Reworking a nanobody against a Reinekea DNA-deoxyinosine glycosylase

Target, the glycosylase or one domain of it: MSDLIQSFSVASGKAPTTLILGSIPGVASLEASQYYAHPRNAFWPIVCAYYGIDINQDYNVRLEQLNQNGVALWDVLKNAERKGSLDSAIKKHSIIANPIDQWLATQERVKKILLNGGTAKKEFMRHFASYIKNRDIDVIACPSTSPAYAAMRFEEKQQRWHAALSKC

Starting nanobody: QVQLQESGGGLVQAGGSLRLSCAASGSTSSINVMGWYRQAPGKQRELVAAISSGGITDYANSVKGRFTISRDNAANTVYLQMNSLKPEDTAVYYCNVLALYRGYPAKEYWGQGTQVTVSS

Modelled complex:
């Protein structure tokens, strides 16, 4: 049986400069109502190390500090049916994207979008390539932070993410 | 640097119990995920269980309902309570932690391993 999955609303401060997009939340994140909640997800270690955020603070404090560094979090997909927790199990006909173009139109300072993983990249380009084409926004594909992506070691994921975060 | 000290391994009969512990010590700003992996002869190292500092857990399907991971954040110590042990649980068990340092990349550390042997 597949489950209907609904992503979280965008998590942002007042004037973000960077938007980070996943595809849609995994089971652990849905259960915790938190972005990237799986204990082996590399996301929080990577961004907390980069920005000097104490990772052992409560989620809402960590998120607020990330937002204060100009980073907004969202997912490309608003709704999708999925069997299990893997992006590969998403049913193509069930996909509804978040209104990222409408949100970006209100966010003057966003100049960079980081795409967390191949599904996020594929779905972002499918739905928003035309919107992004003539805009002064860097779109950077980053290796998936999901523990399911075991082919790349943590240290290399961190290096690539830190390079993307530092790009002006 | 972080030093990991594992204990609690040994020989036990099938159906028995063991409790592993791993204490992390040394210079670090914080310890993120802590976990246990195992490697049987001729097999690849596999996850057994992991726990975040906030208490969110992940278990391999083969150990769900039999093993419980827990953690003492003040002591930077992770525990694995292993109940209803089976001969196929025989392996070297490794502690794994991810440590963060203010202003530096996060770093992964592995213990030296502790042998668990389950006899039939």
């Amino acid at each position: 049986m597949s489950d209907l999955i609904q992503s979280f609303s965008v998590a942002s401060g007042k004037a973000p400069t960077t938007l980070i997009l996943g595809s849609i939340p995994g089971v652990a994140s849905l259960e915790a109502s938190q972005y990237y909640a799986h204990p082996r997800n590399a996301f929080w270690p990577i961004v907390c190390a980069y920005y000097g955020i104490d990772i052992n603070q409560d989620y809402n404090v960590r998120l607020e500090q990330l937002n204060q560094n100009g980073v907004a979090l969202w997912d490309v997909l608003k709704n999708a049916e999925r069997k299990g927790s893997l992006d590969s199990a998403i049913k193509k006909h069930s996909i509804i994207a978040n209104p990222i173009d409408q949100w970006l139109a209100t966010q003057e300072r966003v100049k960079k979008i980081l795409l967390n993983g191949g599904t996020a990249k594929k779905e972002f380009m499918r739905h928003f390539a035309s919107y992004i084409k003539n805009r002064d926004i860097d779109v950077i594909a980053c290796p998936s932070t999901s523990p399911a992506y075991a082919a790349m070691r943590f240290e290399e994921k961190q290096q690539r993410w830190h390079a993307a975060l530092s790009k002006c | 640097q972080v030093q990991l000290q594992e204990s609690g391994g040994g020989l036990v009969q099938a159906g028995g119990s063991l409790r592993l512990s791993c204490a992390a010590s040394g210079s670090t700003s914080s310890i993120n995920v802590m976990g246990w992996y195992r490697q049987a002869p001729g097999k690849q190292r596999e996850l057994v269980a992991a726990i975040s500092s906030g208490g969110i857990t992940d278990y391999a399907n083969s150990v769900k309902g039999r093993f419980t991971i827990s953690r003492d954040n003040a002591a930077n110590t992770v525990y694995l309570q292993m109940n209803s042990l089976k001969p196929e649980d025989t392996a070297v068990y490794y502690c794994n932690v991810l440590a963060l340092y203010r202003g530096y990349p996060a770093k992964e550390y592995w213990g030296q391993g502790t042998q668990v042997t389950v006899s039939s």

The site on the target combined a loop stretch around His38, Pro39 and Arg40, another from Gly52 to Asn56, and helical residues including Pro45, Cys48, Phe154 and Gln158. The nanobody, numbered sequentially here, met the first stretch mainly with CDR2, the second with residues from all three CDRs, and the helices with CDR3. Every structure and outcome below is a computer prediction, not a measurement. Each trial changed the nanobody and was compared with the baseline, the best design up to that point.

Trial 1. The replacement p.Ala50Leu was predicted to be very harmful. In the baseline, this CDR2 alanine lay against the target's Arg40. With leucine the model could not place the nanobody reliably, which suggested too little room for a larger side chain.

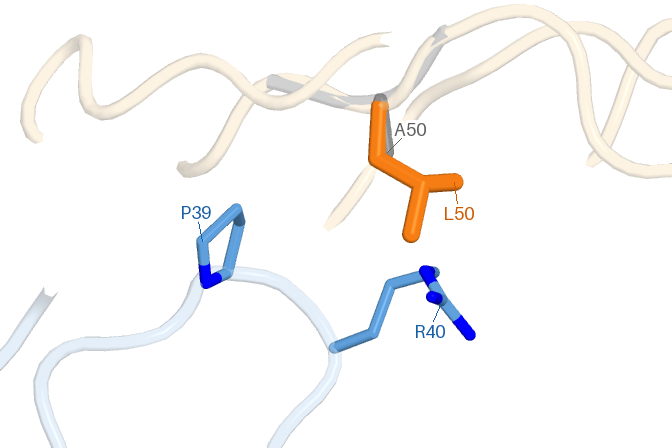
p.Ala50Leu overlaid on the baseline pose near target Pro39 and Arg40, with the old side chain gray, the new one orange and target residues blue. Here and below, any dashes link polar atoms that lie close in one sampled model; the text follows the consensus of the predictions, so the two can differ.

Trial 2. With p.Ser52Asn/p.Leu98Phe, the nanobody was less likely to bind, by the model. CDR2 position 52 still touched the target's Pro39, and CDR3 position 98 still met Pro45 and Phe154. Elsewhere, binder Asn32 gained a hydrogen bond to Asn56, but Leu100 left Cys48 and Ala106 lost its backbone hydrogen bond to Gln158. The bulkier phenylalanine may have nudged CDR3, though neither replacement was tested alone.

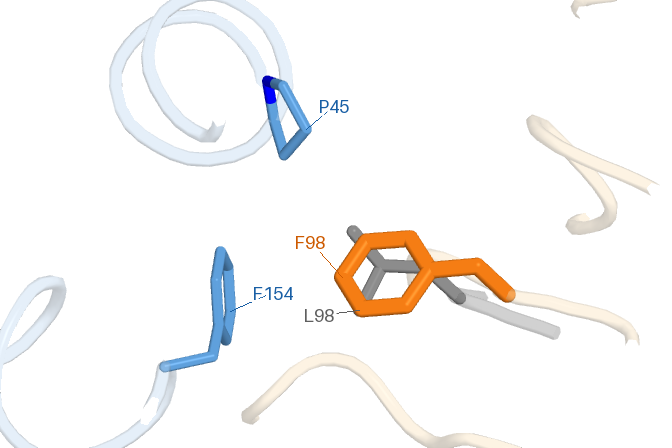
p.Leu98Phe with target Pro45 and Phe154.

Trial 3. The CDR3 pair p.Tyr104Arg/p.Ala106Leu was predicted to do serious harm. Tyr104 had only grazed the target's Ala49, whereas Ala106 had rested on Phe154 and bonded to Gln158 through its backbone. No dependable binding pose emerged. Crowding at the closely held position 106 was one possible cause.

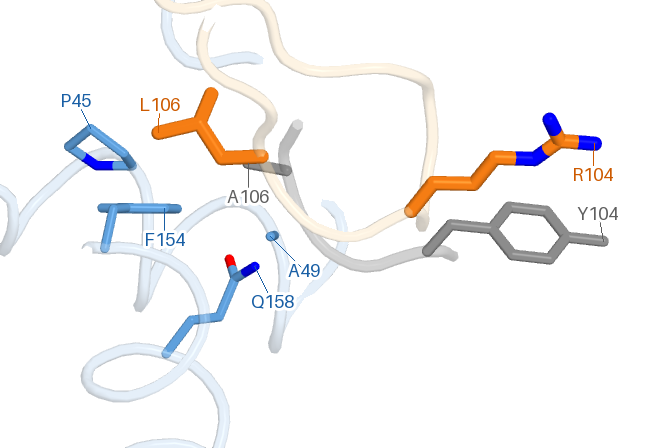
p.Tyr104Arg/p.Ala106Leu with target Pro45, Ala49, Phe154 and Gln158.

Trial 4. After p.Ser30Val/p.Pro105Ser, the model rated binding far less likely. CDR1's Ser30 had brushed the target's Asp54, Ile55 and Asn56, and CDR3's Pro105 had brushed Ala49, Gln158 and His162. Such light contacts did not explain why the variant's pose became uncertain. Losing the rigid proline may have loosened CDR3.

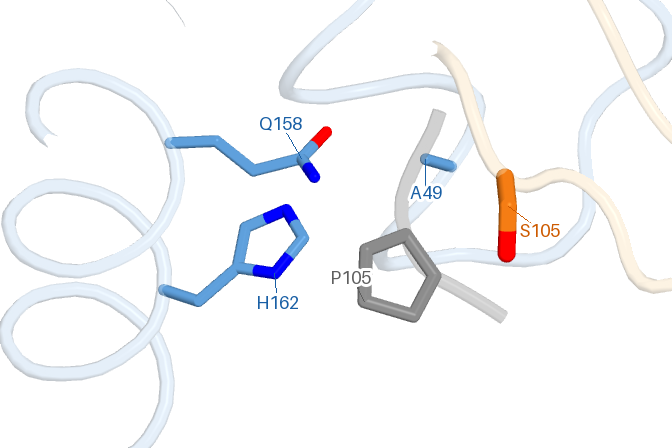
p.Pro105Ser with target Ala49, Gln158 and His162.

Trial 5. On its own, p.Glu108Tyr was predicted to be very helpful. The CDR3 glutamate had made no lasting contact, but tyrosine settled against the target's Phe154. An aromatic ring probably suited this hydrophobic partner, and it also removed a negative charge near the target's Glu155. Binder Asn32 gained a hydrogen bond to Asn56, while Leu100 let go of Pro45. This became the baseline.

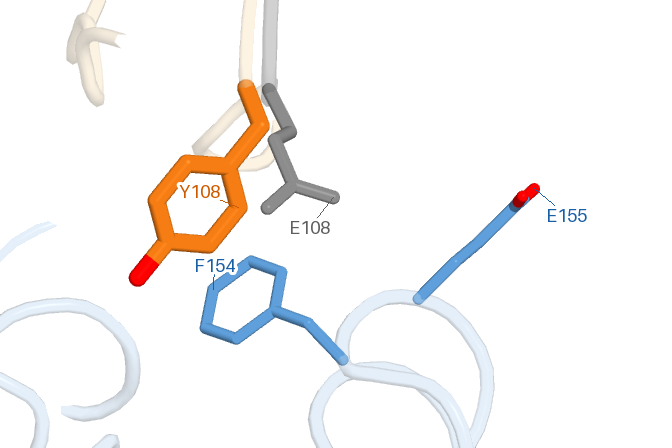
p.Glu108Tyr with target Phe154 and Glu155.

Trial 6. The combination p.Leu100Ala/p.Tyr108Glu made binding much less likely, by the model. In CDR3, Leu100 had covered the target's Cys48 and Ile55, and Tyr108 had covered Phe154. Both large side chains went at once, and the model no longer settled on a pose. Undoing the previous gain probably contributed, leaving the alanine's share unclear.

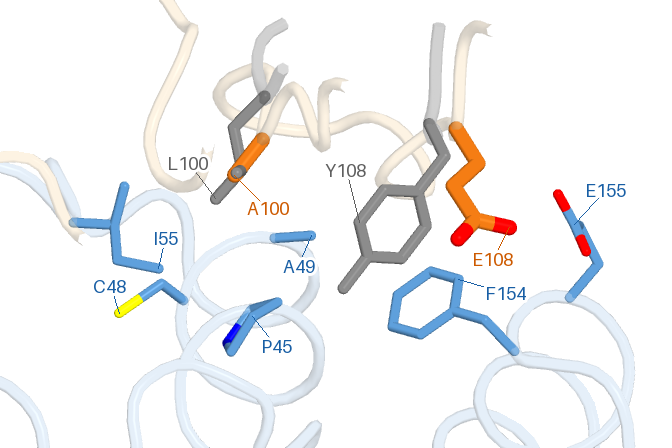
p.Leu100Ala/p.Tyr108Glu with target Pro45, Cys48, Ala49, Ile55, Phe154 and Glu155.

Trial 7. For p.Ser53Asn/p.Leu100Gly, the predicted effect was severely harmful. CDR2's Ser53 had touched and hydrogen-bonded to the target's Asn56, and the variant could not be placed with confidence. Glycine offered no side chain to replace Leu100 on Cys48 and Ile55, and asparagine may have been too long for serine's bond. Either could have been responsible.

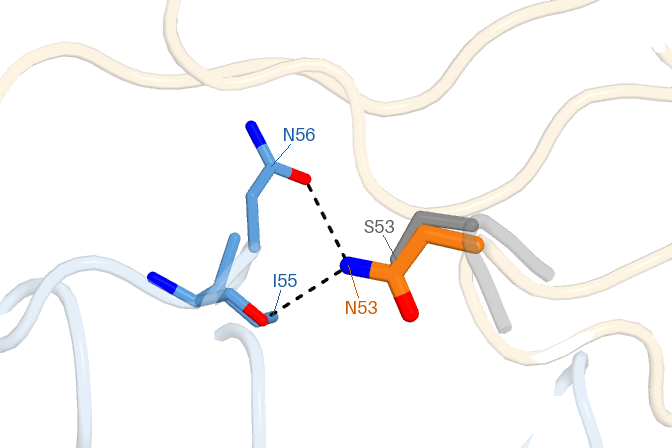
p.Ser53Asn with target Ile55 and Asn56.

Trial 8. The model judged p.Leu100Ala/p.Tyr108Gln far less likely to bind. Ala100 kept the target's Ile55 but missed Cys48, and Gln108 only skimmed Phe154. Binder Arg102 gained contact with Gly52 and Gly103 formed a backbone hydrogen bond with Ala49, while Ser52 and Ser53 eased away from Pro39 and Asn56. The new contacts apparently could not make up for the lost hydrophobic surface.

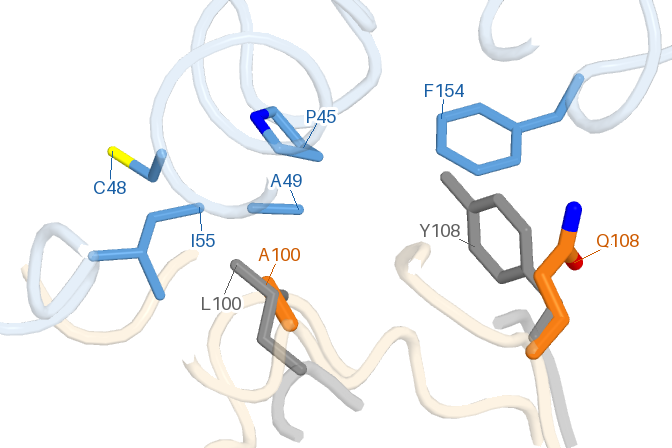
p.Leu100Ala/p.Tyr108Gln with target Pro45, Cys48, Ala49, Ile55 and Phe154.

Trial 9. Together, p.Asn32Tyr/p.Tyr104Arg were predicted to be helpful. In CDR1, Tyr32 gave up asparagine's hydrogen bond to the target's Asn56, kept Ile55 and reached Pro45, nonpolar partners well suited to a ring. Arg104, like the tyrosine before it, only grazed Ala49. Binder Leu100 regained Pro45, and Pro105 leaned on Gln158. The contacts pointed to Tyr32 without proving it, and arginine's acceptance here cast more suspicion on Leu106 in trial 3. Both replacements entered the baseline.

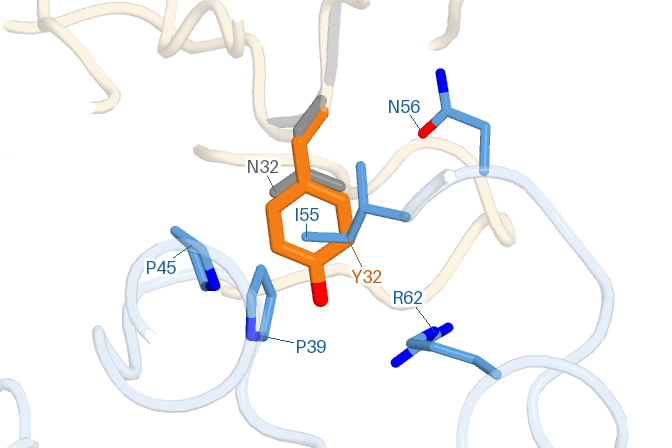
p.Asn32Tyr with target Pro39, Pro45, Ile55, Asn56 and Arg62.

Trial 10. The CDR1 pair p.Ser29Trp/p.Val33Thr left the nanobody more likely to bind, by the model. Ser29 had had no consistent partner, whereas tryptophan's broad ring lay across the target's Gly52, Ile53 and Asp54. Val33 had rested against Pro39, and the similarly sized threonine brought a hydroxyl and hydrogen-bonded to that residue's backbone. Binder Ile56 lost its contact with Pro39. Either replacement could have driven the gain, and both were carried forward.

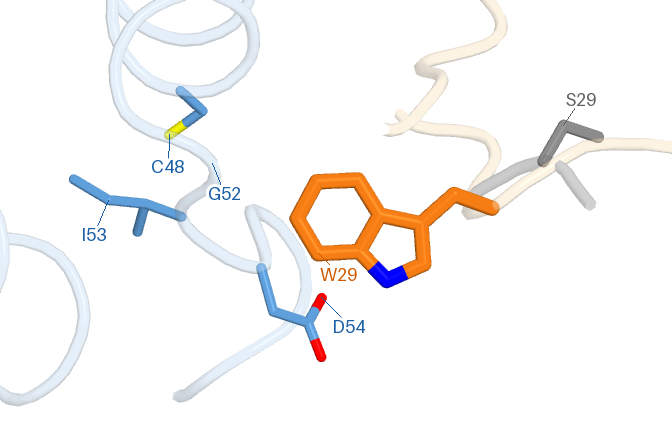
p.Ser29Trp with target Cys48, Gly52, Ile53 and Asp54.

Trial 11. The pair p.Thr57Arg/p.Tyr108Trp was predicted to be harmless, with no real gain. CDR2 position 57 stayed at the fringe of the target's Pro39, tryptophan took over tyrosine's contact with Phe154, and binder Ala50 gained contact with Pro39. Either ring seemed to serve at position 108. The baseline was kept.

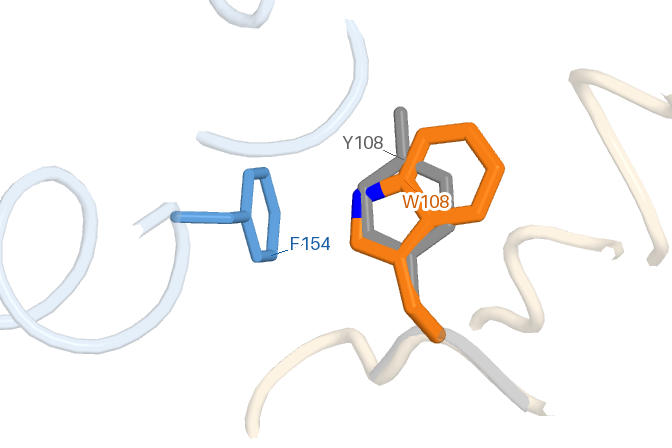
p.Tyr108Trp with target Phe154.

Trial 12. The single CDR2 replacement p.Asp58Trp was predicted to be harmful. Tryptophan preserved the hydrogen bond to the target's His38 and the contacts with His38 and Pro39, but lost aspartate's salt bridge to Arg40. Framework Tyr37 now touched and hydrogen-bonded to Arg40, and binder Ala50 met Pro39. The charge pair was apparently worth more than these additions.

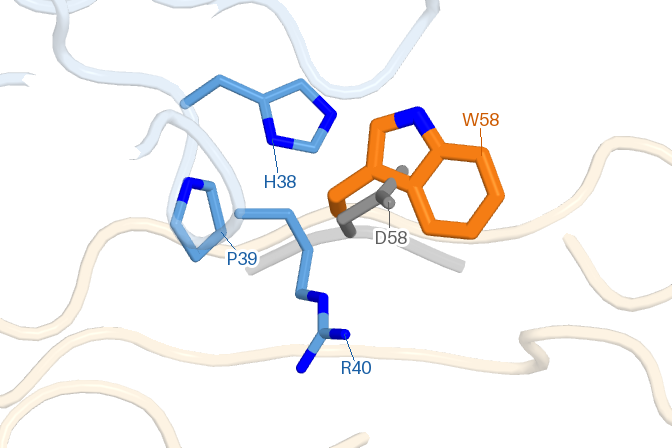
p.Asp58Trp with target His38, Pro39 and Arg40.

Trial 13. Restoring two starting residues with p.Tyr32Asn/p.Tyr108Glu sharply lowered the modelled likelihood of binding. Asn32 held the target's Ile55 but not Pro45. Glu108 lost Phe154 and sat near Glu155, where like charges would be expected to repel. Binder Ile56 also lost contact with Ala37. The result supported the tyrosines as a pair without dividing the credit.

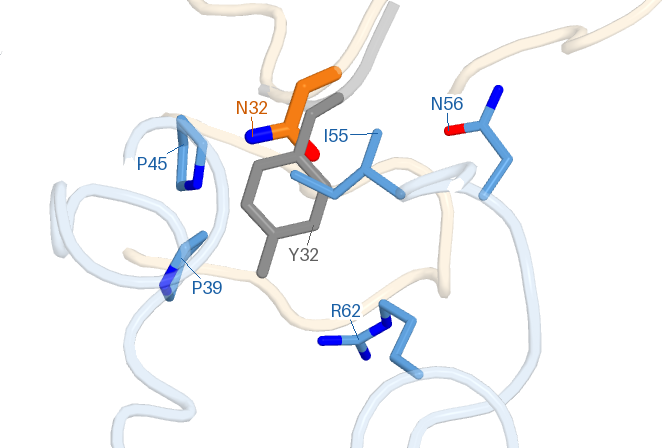
p.Tyr32Asn with target Pro39, Pro45, Ile55, Asn56 and Arg62.

Trial 14. With p.Ala106Thr, binding was less likely, by the model. Threonine kept both the contact with the target's Phe154 and the backbone bond to Gln158, and added another hydrogen bond to Gln158. The contacts therefore did not explain the decline. Taken with trial 3, it suggested that this CDR3 position preferred a small side chain.

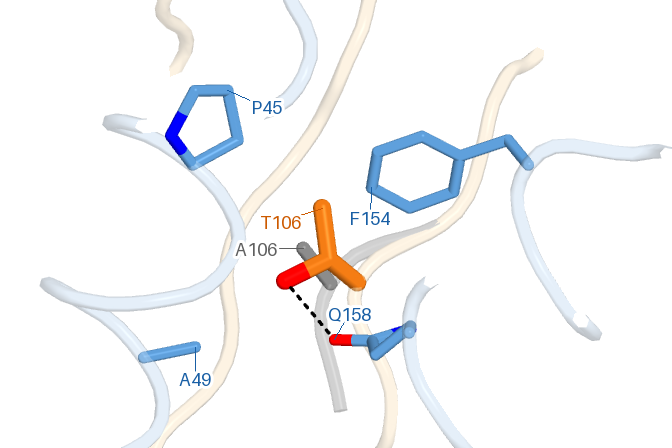
p.Ala106Thr with target Pro45, Ala49, Phe154 and Gln158.

Trial 15. In CDR2, p.Ile51Phe/p.Ser53Thr was predicted to be highly harmful. Ile51 had skimmed the target's Pro39, while phenylalanine made no regular contact. Thr53 touched Asn56 but lacked serine's hydrogen bond. Binder Ile56 returned to Pro39, yet Thr33 lost its bond to that residue's backbone and Asp58 lost its contact with it. The extra bulk at either position may have shifted the loop.

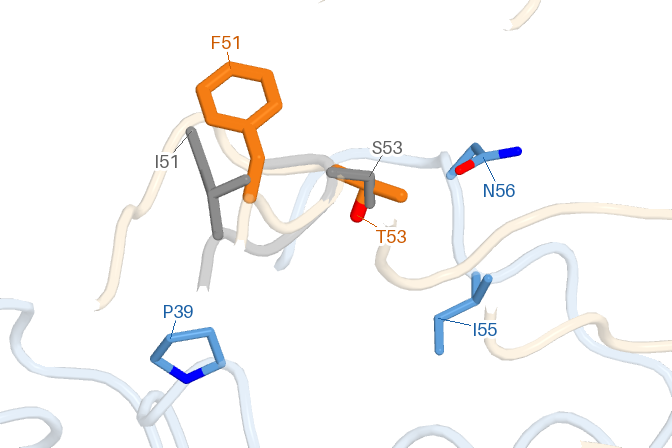
p.Ile51Phe/p.Ser53Thr with target Pro39, Ile55 and Asn56.

The best design overall came from trial 10 and carried p.Ser29Trp/p.Asn32Tyr/p.Val33Thr/p.Tyr104Arg/p.Glu108Tyr. By the model, it was far more likely to bind than the starting nanobody, and its interface was predicted with confidence.

Final nanobody: QVQLQESGGGLVQAGGSLRLSCAASGSTWSIYTMGWYRQAPGKQRELVAAISSGGITDYANSVKGRFTISRDNAANTVYLQMNSLKPEDTAVYYCNVLALYRGRPAKYYWGQGTQVTVSS

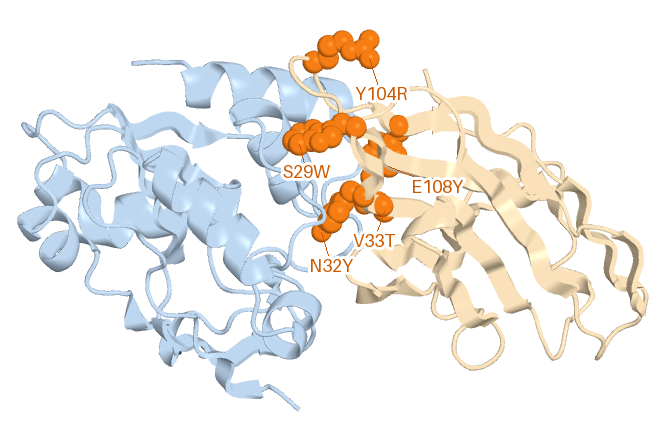
The final complex, with the target pale blue, the nanobody pale orange and the side chains that differ from the start as orange spheres.

The predictions favored covering this target's nonpolar surface with large side chains. The clearest case was an aromatic ring at binder position 108 against Phe154. With support only from combined replacements, they also favored Tyr32 on Pro45 and Ile55, Trp29 across Gly52 to Asp54, Leu98 on Pro45 and Phe154, and Leu100 on Cys48 and Ile55. The preferred polar anchors were an acidic residue at binder position 58 for Arg40 and, less certainly, small hydroxyl side chains: Ser53 for Asn56 and Thr33 for the Pro39 backbone.

The predictions argued against enlarging the binder's Ala50 or Ala106, giving up the Arg40 salt bridge, or placing a negative charge at position 108 beside the target's Glu155. Variants that shortened Leu100, replaced Pro105 or added bulk at positions 51 to 53 also fared poorly in the model, though always alongside another replacement.